Variants of an antibody Fv against a polyketide cyclase/dehydrase

The starting design is an antibody Fv that sits across helices and neighbouring loops and strands of a polyketide cyclase/dehydrase from Pseudomonadota. All structures and binding effects here are model predictions, and experiments might show something different.

Target sequence: MTEVSTSIEISASADKVWAIIGGFDNLPQWLNLIRTSTLEDGGRVRRLEAVGGALIVERLLSFDEAERRFSYSHLEAPDPVTDYVSEMRVSPLDEGRCTVVWACRFTPVSVSEAEAIAHFDGIYSVGLHALKALVEG

Starting design: VH: QVQLVQSGAEVKKPGASVKVSCKASGYNFKKYLFHWVRQAPGQGLEWMGRIIPKSGHTKYAPRLQDRVTMTRDTSTSTVYMELSSLRSEDTAVYYCARTDLFNIFLDEYWGQGTTVTVSS VL: DVVMTQSPLSLPVTLGQPASISCKSSQSHKFWLMASGINWFQQRPGQSPRRLIYEVSKRDSGVPDRFSGSGSGTDFTLKISRVEAEDVGVYYCMQLYFFSSTFGQGTRLEIK

Folding the sequences together gives this model.
């Protein structure tokens, strides 16, 4: 079981950041790698169209508004991994700062562990840096 | 109008260091990332690394990571590339280039290039 | 490390004729973002490089429609449907993999 965890500190309140990332269908507003997001199954599934036409379908596993975290899994993805579970959470540092963690675990299939780690760390790092730029202005 | 203006040509001896600057104007410096690419005489393009000006986060080509340092000064909208322990094979034109923060291009602009000559 | 191999390295072409440049990656593009990160650049004599194609097949702003990109897996192609005198220069493929890049060796296009 391979694990990836990426974090960033943002100079904004946890509530401000959560207002952006806490919407399960809101990826396109802050992650440019995702062109569109459409909710299905009563909001428990998101259908994503990514750059290059890749299709990713993800199912919400847990959502905690009070703790500002959620987790999800793949229903359909082009990534060469199985048993993918990911979590995002926002933790306050103080009234004007927070930490955002984006983490996952999975089993690589037909790719090395190092390649799979680089792939997800790359996505999470790009996304968190873009989120920071968006929120801090 | 987007412009990337680089510092002037440098002549260096083996073992020295060089620091090339790239000043950005005409856009929000912090919303993009900057690459450094070099081209030795008669040779192809070699990617050296990149920096995200908002955070200062860097990534370097493995061949160069022991000798290259990239920094920025957000108050002057300038990125820097420093290459240490210079060798004759480091003689090249050094370019800065701007790309989308996500490495997925909407626009791309290149500096004019900075010639660095390393000779004994 | 990914190696991008271009073919041919020298491409003499008669004006008005088509040209085709191949680029092959040393690694399978098993991750969707790697396959999307293929770009093509043109460098005219004495000039900085200019992007022509991004995301495998998308033309950059101001690039004539005679330029097209295609490919998948490990094999990618840049085509010029009718070569014009202004197309003289060196063409590079480049793979972006998130924050890192690798260029091909370049293909010199000349009018014969």
């Amino acid at each position: 079981m391979t694990e990836v965890s990426t974090s960033i500190e943002i100079s904004a309140s946890a509530d401000k950041v959560w207002a952006i990332i806490g919407g399960f269908d809101n990826l396109p507003q802050w992650l440019n790698l995702i062109r569109t997001s459409t909710l299905e199954d009563g909001g428990r599934v998101r259908r994503l169209e990514a750059v290059g036409g890749a299709l990713i379908v993800e199912r919400l596993l847990s959502f905690d508004e009070a703790e500002r975290r959620f987790s999800y899994s793949h229903l359909e993805a082009p990534d060469p991994v199985t048993d993918y579970v990911s979590e995002m959470r926002v933790s306050p540092l103080d009234e004007g700062r927070c930490t955002v963690v984006w983490a996952c675990r999975f089993t690589p299939v037909s790719v090395s562990e190092a390649e799979a780690i680089a792939h997800f760390d790359g996505i999470y790092s790009v996304g968190l840096h873009a989120l920071k730029a968006l929120v801090e202005g | 109008q987007v412009q990337l203006v680089q510092s002037g040509a440098e002549v260096k001896k083996p073992g020295a260091s060089v620091k090339v600057s790239c000043k950005a104007s005409g856009y929000n410096f912090k919303k993009y990332l900057f690459h450094w690419v070099r081209q030795a005489p008669g040779q192809g393009l070699e990617w050296m690394g990149r920096i995200i000006p908002k955070s200062g986060h860097t990534k370097y080509a493995p061949r160069l990571q022991d000798r290259v340092t990239m920094t920025r000064d957000t108050s002057t909208s300038t990125v820097y590339m420093e290459l240490s322990s210079l060798r004759s094979e480091d003689t090249a034109v050094y370019y800065c280039a701007r790309t989308d923060l996500f490495n997925i291009f909407l626009d791309e602009y290149w500096g004019q290039g900075t010639t660095v000559t390393v000779s004994s | 490390d990914v190696v991008m191999t271009q073919s041919p390295l020298s491409l003499p072409v008669t004006l008005g004729q088509p040209a085709s440049i191949s680029c092959k990656s040393s690694q399978s593009h098993k991750f969707w973002l790697m396959a999307s990160g293929i770009n093509w650049f043109q460098q005219r004599p004495g000039q900085s490089p200019r992007r022509l194609i991004y995301e495998v097949s998308k033309r950059d702003s101001g690039v004539p429609d005679r330029f097209s990109g295609s490919g998948s897996g490990t094999d990618f192609t840049l085509k010029i449907s009718r070569v014009e005198a202004e197309d003289v220069g060196v063409y590079y493929c480049m793979q972006l993999y998130f924050f890192s890049s690798t260029f091909g060796q370049g293909t010199r296009l000349e009018i014969k």

Numbering is sequential along each chain, and antibody residues are marked VH or VL. In CDR-L1, VL Phe31 and VL Trp32 lie against a largely nonpolar surface around target His119, and VL Leu33 meets the target's own Leu33. VL Phe98 and VL Phe99 of CDR-L3 follow the helix that carries His119. Farther along it, CDR-H2 reaches target His129 and Glu136, while CDR-H3 spans the gap between this helix and the loop at target Asn32.

The first mutant, VL Leu33Glu, ranks lower than the starting design, which remains the parent sequence. The leucine rests against target Leu33, whereas the glutamate mutant cannot be placed reliably on the target. There are no new contacts to read, but a likely explanation is the cost of taking a charged group out of water and setting it against a hydrophobic patch.

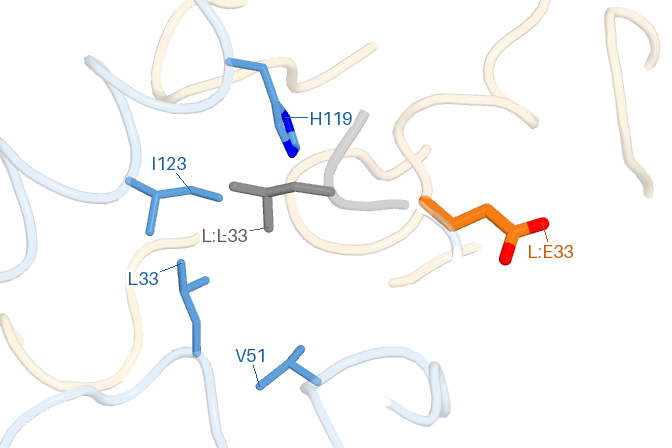
VL Leu33Glu beside target Leu33, Val51, His119 and Ile123, with the old side chain in gray, the new one in orange and target residues in blue. Dashes in these pictures mark polar contacts in a single prediction; a bond that most other predictions lack is treated as absent in the text.

VH His57Asp is predicted to boost binding and is carried forward. This CDR-H2 residue only grazes target His129, as either histidine or aspartate, so the contacts do not explain the gain. A carboxylate may be the better electrostatic neighbour for that histidine, though this is conjecture.

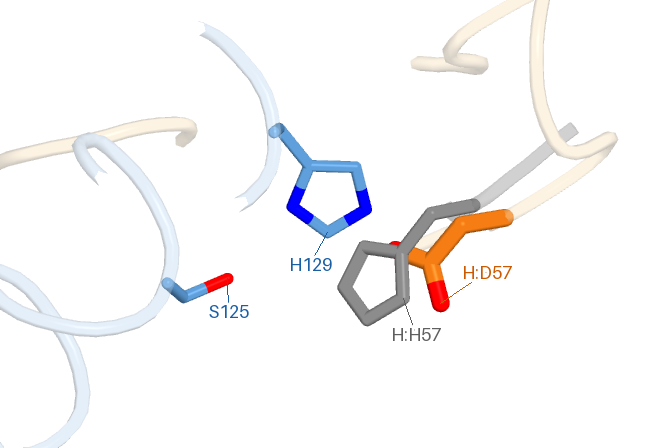
VH His57Asp with target Ser125 and His129.

The combination VH Ile104Val + VL Phe31Tyr + VL Phe98Ser is far inferior by the score, and none of it is kept. In the parent sequence, VH Ile104 touches target Leu33 and Val126, VL Phe31 nestles among target Pro80, Val111, Glu115, Ala116 and His119, and VL Phe98 covers target His119, Gly122 and Ile123. The mutant yields no trustworthy binding geometry. Each mutation shrinks a hydrophobic side chain or makes it more polar, but the loss cannot be assigned to any one of them.

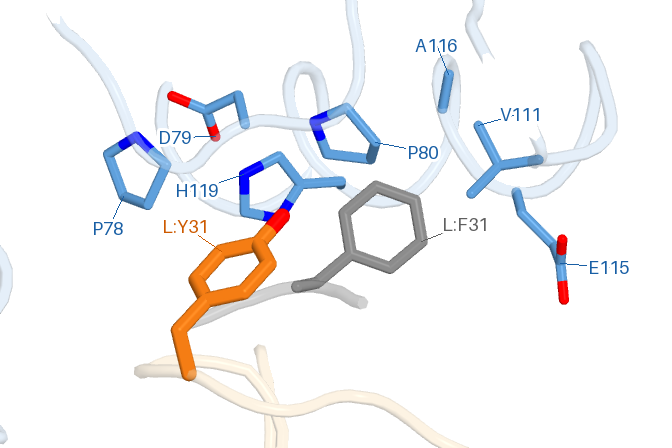
VL Phe31Tyr, laid onto the earlier design's pose, with target residues including Pro80, Val111, Glu115 and His119.

With VL Lys30Tyr, binding is predicted to diminish, so the lysine stays. This CDR-L1 lysine leans on target Val111 and donates a hydrogen bond to the backbone of target Ser110. Tyrosine retains only the valine contact. The missing bond may contribute, or a rigid, bulky ring may simply suit this target loop poorly.

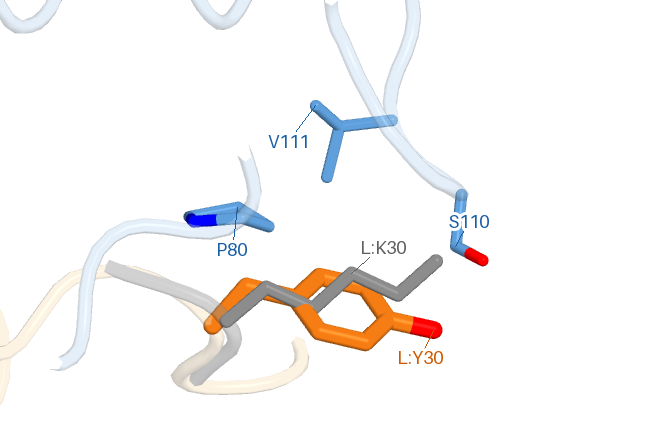
VL Lys30Tyr near target Pro80, Ser110 and Val111.

VH Lys54Val ranks far higher and joins the parent sequence. The CDR-H2 lysine forms a salt bridge with target Glu136, but also lies against target Lys132. Valine gives up the bridge and settles on Lys132 and Ala133. Meanwhile, VH Ser55 gains contact with target Lys132, and VH Phe102 shifts from target Ala130 and Leu134 to Gln29 and Trp30, losing a backbone hydrogen bond to Asn32. A compact nonpolar group plausibly fits this stretch of helix better than a long side chain that brings positive charges together.

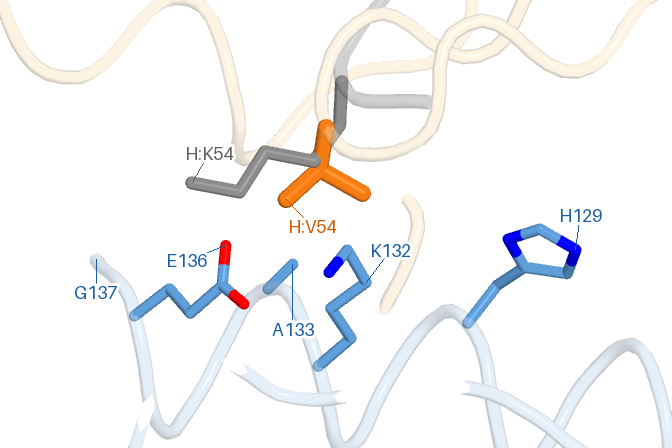
VH Lys54Val with target His129, Lys132, Ala133 and Glu136.

The mutant VL Phe98Pro is superior by the score and becomes the parent sequence. Phenylalanine spreads over target His119, Gly122, Ile123 and Val126, while proline meets just Gly122 and Val126. Elsewhere, VH Ile104 picks up target Val126, VL Phe31 picks up target Asp79, and VL Trp32 loses target Pro78. VL Lys30 exchanges its bond to target Ser110 for one from its own backbone to target Glu115. Since proline itself touches less, the benefit may come from stiffening CDR-L3 or letting nearby loops seat better.

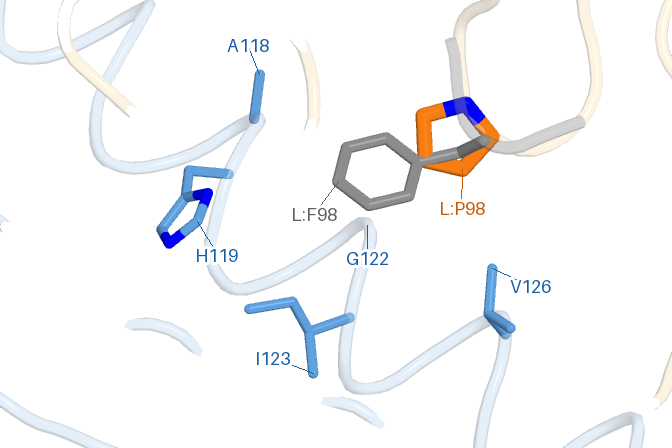
VL Phe98Pro with target Ala118, His119, Gly122, Ile123 and Val126.

VH Phe102Asn leaves predicted binding about the same and is not adopted. The CDR-H3 phenylalanine lies along target Gln29 through Asn32, whereas asparagine only brushes Trp30, Leu31, Asn32 and Ala130. VH Leu101 gains target Ala130, and VH Asn103 loses target Asn32. The aromatic ring apparently contributes less than its contacts suggest.

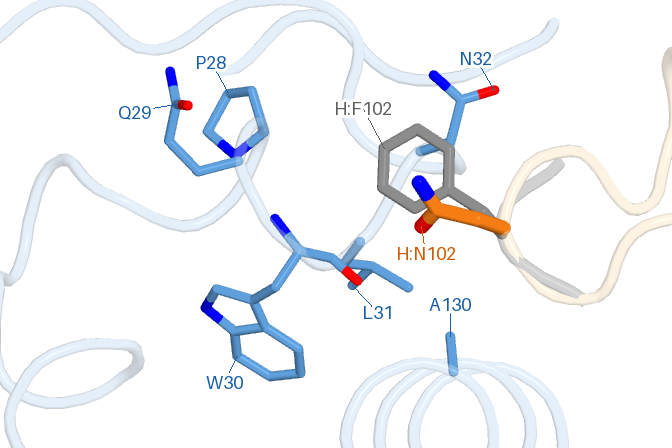
VH Phe102Asn with target Pro28 through Asn32 and Ala130.

VL Trp32Asn is predicted to diminish binding greatly, and the tryptophan is retained. Its indole lies among target Ala50, Val51, Ala54, Ile56, His119 and Ile123, and the residue hydrogen-bonds to target Asp79. Asparagine makes only glancing contact with target Ala54 and Pro78, and CDR-H3 contacts shift as well. A small amide most likely leaves this hydrophobic pocket unfilled.

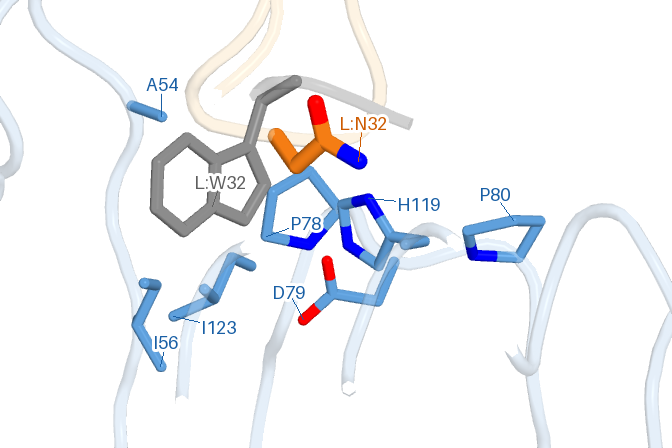
VL Trp32Asn among target residues including Ala54, Ile56, Asp79, His119 and Ile123.

Next door, VL Phe31Ile ranks far lower, leaving the parent sequence unchanged. Phenylalanine reaches target Asp79, Pro80, Val81, Val111, Glu115, Ala116 and His119, of which isoleucine keeps Pro80, Glu115 and His119. VL Trp32 gains target Pro78 and a hydrogen bond to His119, but VL Lys30 loses its bond to target Glu115 and VL Leu33 leaves target Gly122. Hydrophobicity alone seems insufficient here, and the site probably needs the reach and flat shape of the ring.

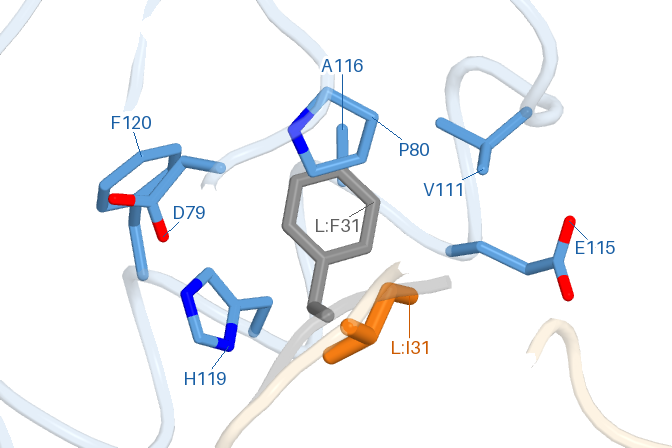
VL Phe31Ile among target residues including Asp79, Pro80, Val111, Glu115 and His119.

By the score, VL Lys30Asn is about level with the parent sequence, which keeps its lysine. Asparagine preserves the contact with target Val111 and the backbone hydrogen bond to target Glu115, and adds packing and a side-chain hydrogen bond to that glutamate. VH Leu101 also reaches target Ala130. The extra bond may do little more than replace bonds to water.

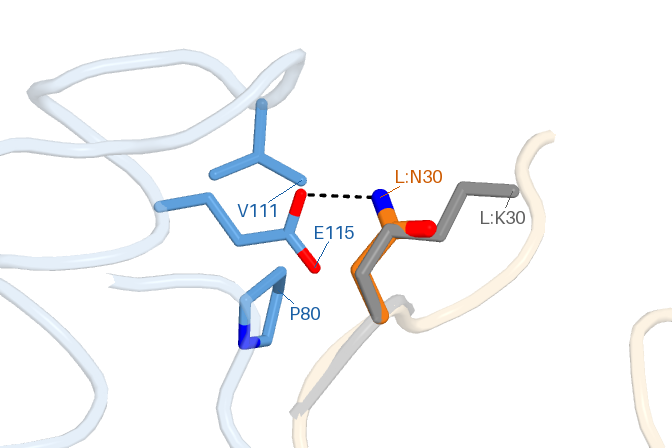
VL Lys30Asn near target Pro80, Val111 and Glu115.

VH Phe105Tyr makes no appreciable difference to predicted binding and is set aside. Either ring rests on target Leu33. Tyrosine also reaches target Val51, and VH Leu101 again gains target Ala130. This CDR-H3 position appears to accept a hydroxyl without profiting from it.

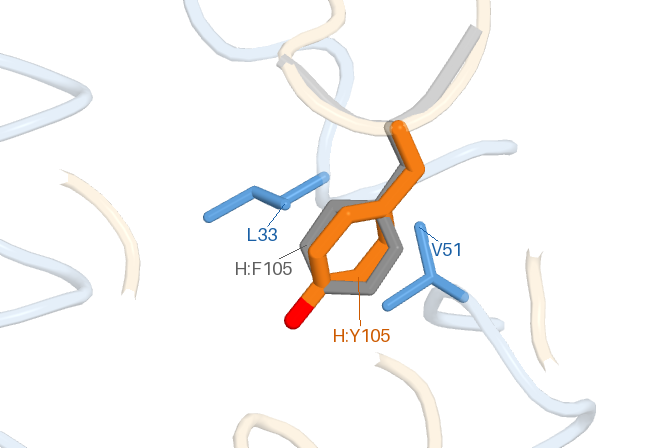
VH Phe105Tyr with target Leu33 and Val51.

The mutant VH Phe102Ala ranks about equal to the parent sequence and is not carried forward. In place of the ring's contacts along target Gln29 to Asn32, alanine touches Asn32 and forms backbone-to-backbone hydrogen bonds with target Asn32 and Leu33. VL Glu55 gains a bond to the backbone of target Gly52, and VH Leu101 meets target Ala130. Against that, VH Ile104 and VL Pro98 lose target Val126, and VL Leu33 loses target Gly122. A small residue seems to let the backbones approach, with gains and losses roughly cancelling.

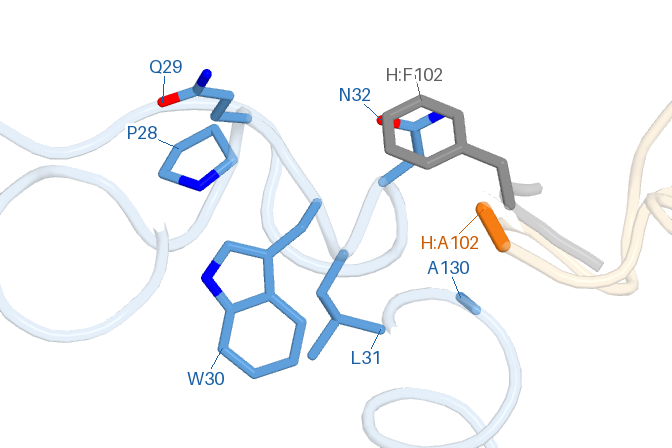
VH Phe102Ala with target Pro28 through Asn32 and Ala130.

Together, VH Phe102Ser + VH Glu108Phe + VL Phe99His are predicted to boost binding, and all enter the parent sequence. Serine pairs its backbone with target Asn32 and Leu33 as alanine does, and adds hydrogen bonds to the backbone of target Trp30 and Asn32 and to the Asn32 side chain. VH position 108 has no lasting target contact before or after. VL His99 trades the phenylalanine's contacts with target Ser125, Val126 and His129 for a hydrogen bond to target Asp121. VL Trp32 gains target Ile34 but loses its bond to Asp79, and the VL Glu55 and VH Leu101 gains seen with alanine recur. The new polar bonds offer a plausible explanation, but no mutation here is tested alone, so the credit belongs to the set.

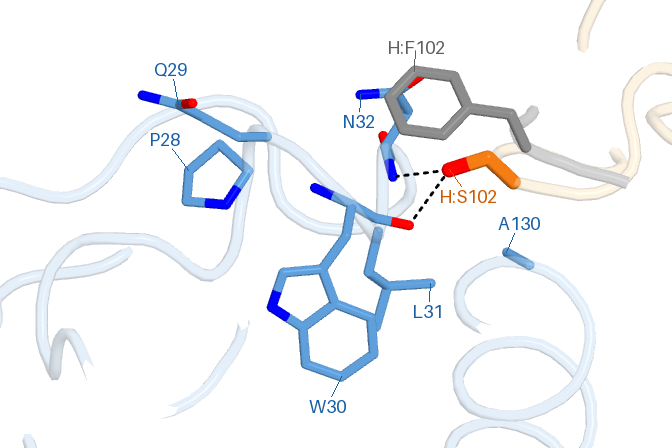
VH Phe102Ser with target Pro28 through Asn32 and Ala130.

VH Leu101Asn is roughly unchanged by the score, so the leucine remains. Leucine sits against target His129 and Ala130, while asparagine skims those residues along with Val126 and Ala133. VH Val54 gains contact with target His129, and VH Asn103 bonds to the backbone of target Asn32, which may offset the looser fit.

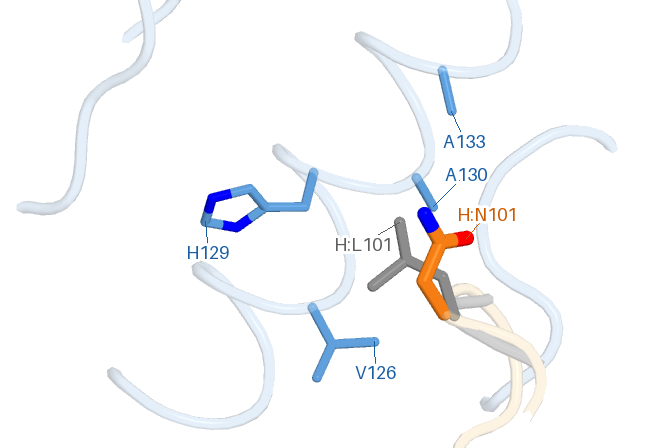
VH Leu101Asn with target Val126, His129, Ala130 and Ala133.

The best design overall carries VH His57Asp + VH Lys54Val + VH Phe102Ser + VH Glu108Phe + VL Phe98Pro + VL Phe99His. It ranks far higher than the starting design, and its interface is predicted with confidence.

Final design: VH: QVQLVQSGAEVKKPGASVKVSCKASGYNFKKYLFHWVRQAPGQGLEWMGRIIPVSGDTKYAPRLQDRVTMTRDTSTSTVYMELSSLRSEDTAVYYCARTDLSNIFLDFYWGQGTTVTVSS VL: DVVMTQSPLSLPVTLGQPASISCKSSQSHKFWLMASGINWFQQRPGQSPRRLIYEVSKRDSGVPDRFSGSGSGTDFTLKISRVEAEDVGVYYCMQLYPHSSTFGQGTRLEIK

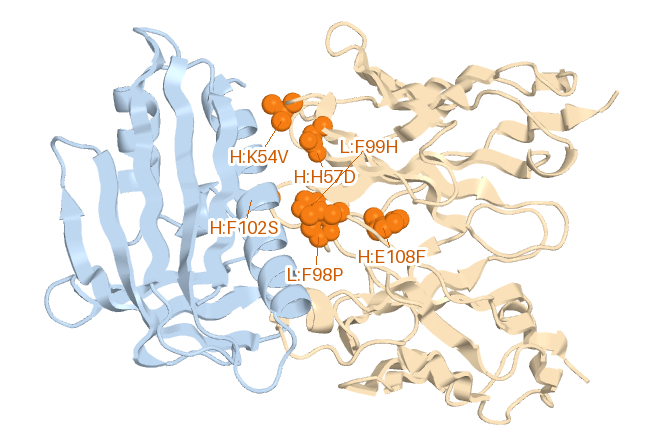
The whole final complex, with the target in pale blue, the binder in pale orange and side chains that differ from the start as orange spheres.

Against this target, the predictions favor an aromatic anchor in CDR-L1: phenylalanine at VL 31, between target Pro80 and His119, and tryptophan at VL 32, in the pocket lined by target Val51, Ile56 and Ile123. Beside them, VL 33 fares better with leucine than with glutamate. Along the target helix, they favor compact residues, namely valine at VH 54, even at the price of a salt bridge, and proline at VL 98. Aspartate is preferred to histidine at VH 57.

CDR-H3 appears more tolerant. VH 101 accepts leucine or asparagine, VH 105 accepts phenylalanine or tyrosine, and VH 102 needs no ring, with serine favored there in the company of VH Phe108 and VL His99. The changes the predictions most clearly argue against lie in CDR-L1: tyrosine at VL 30, where lysine or asparagine serves, a shorter branched side chain at VL 31, a small polar one at VL 32 and a negative charge at VL 33.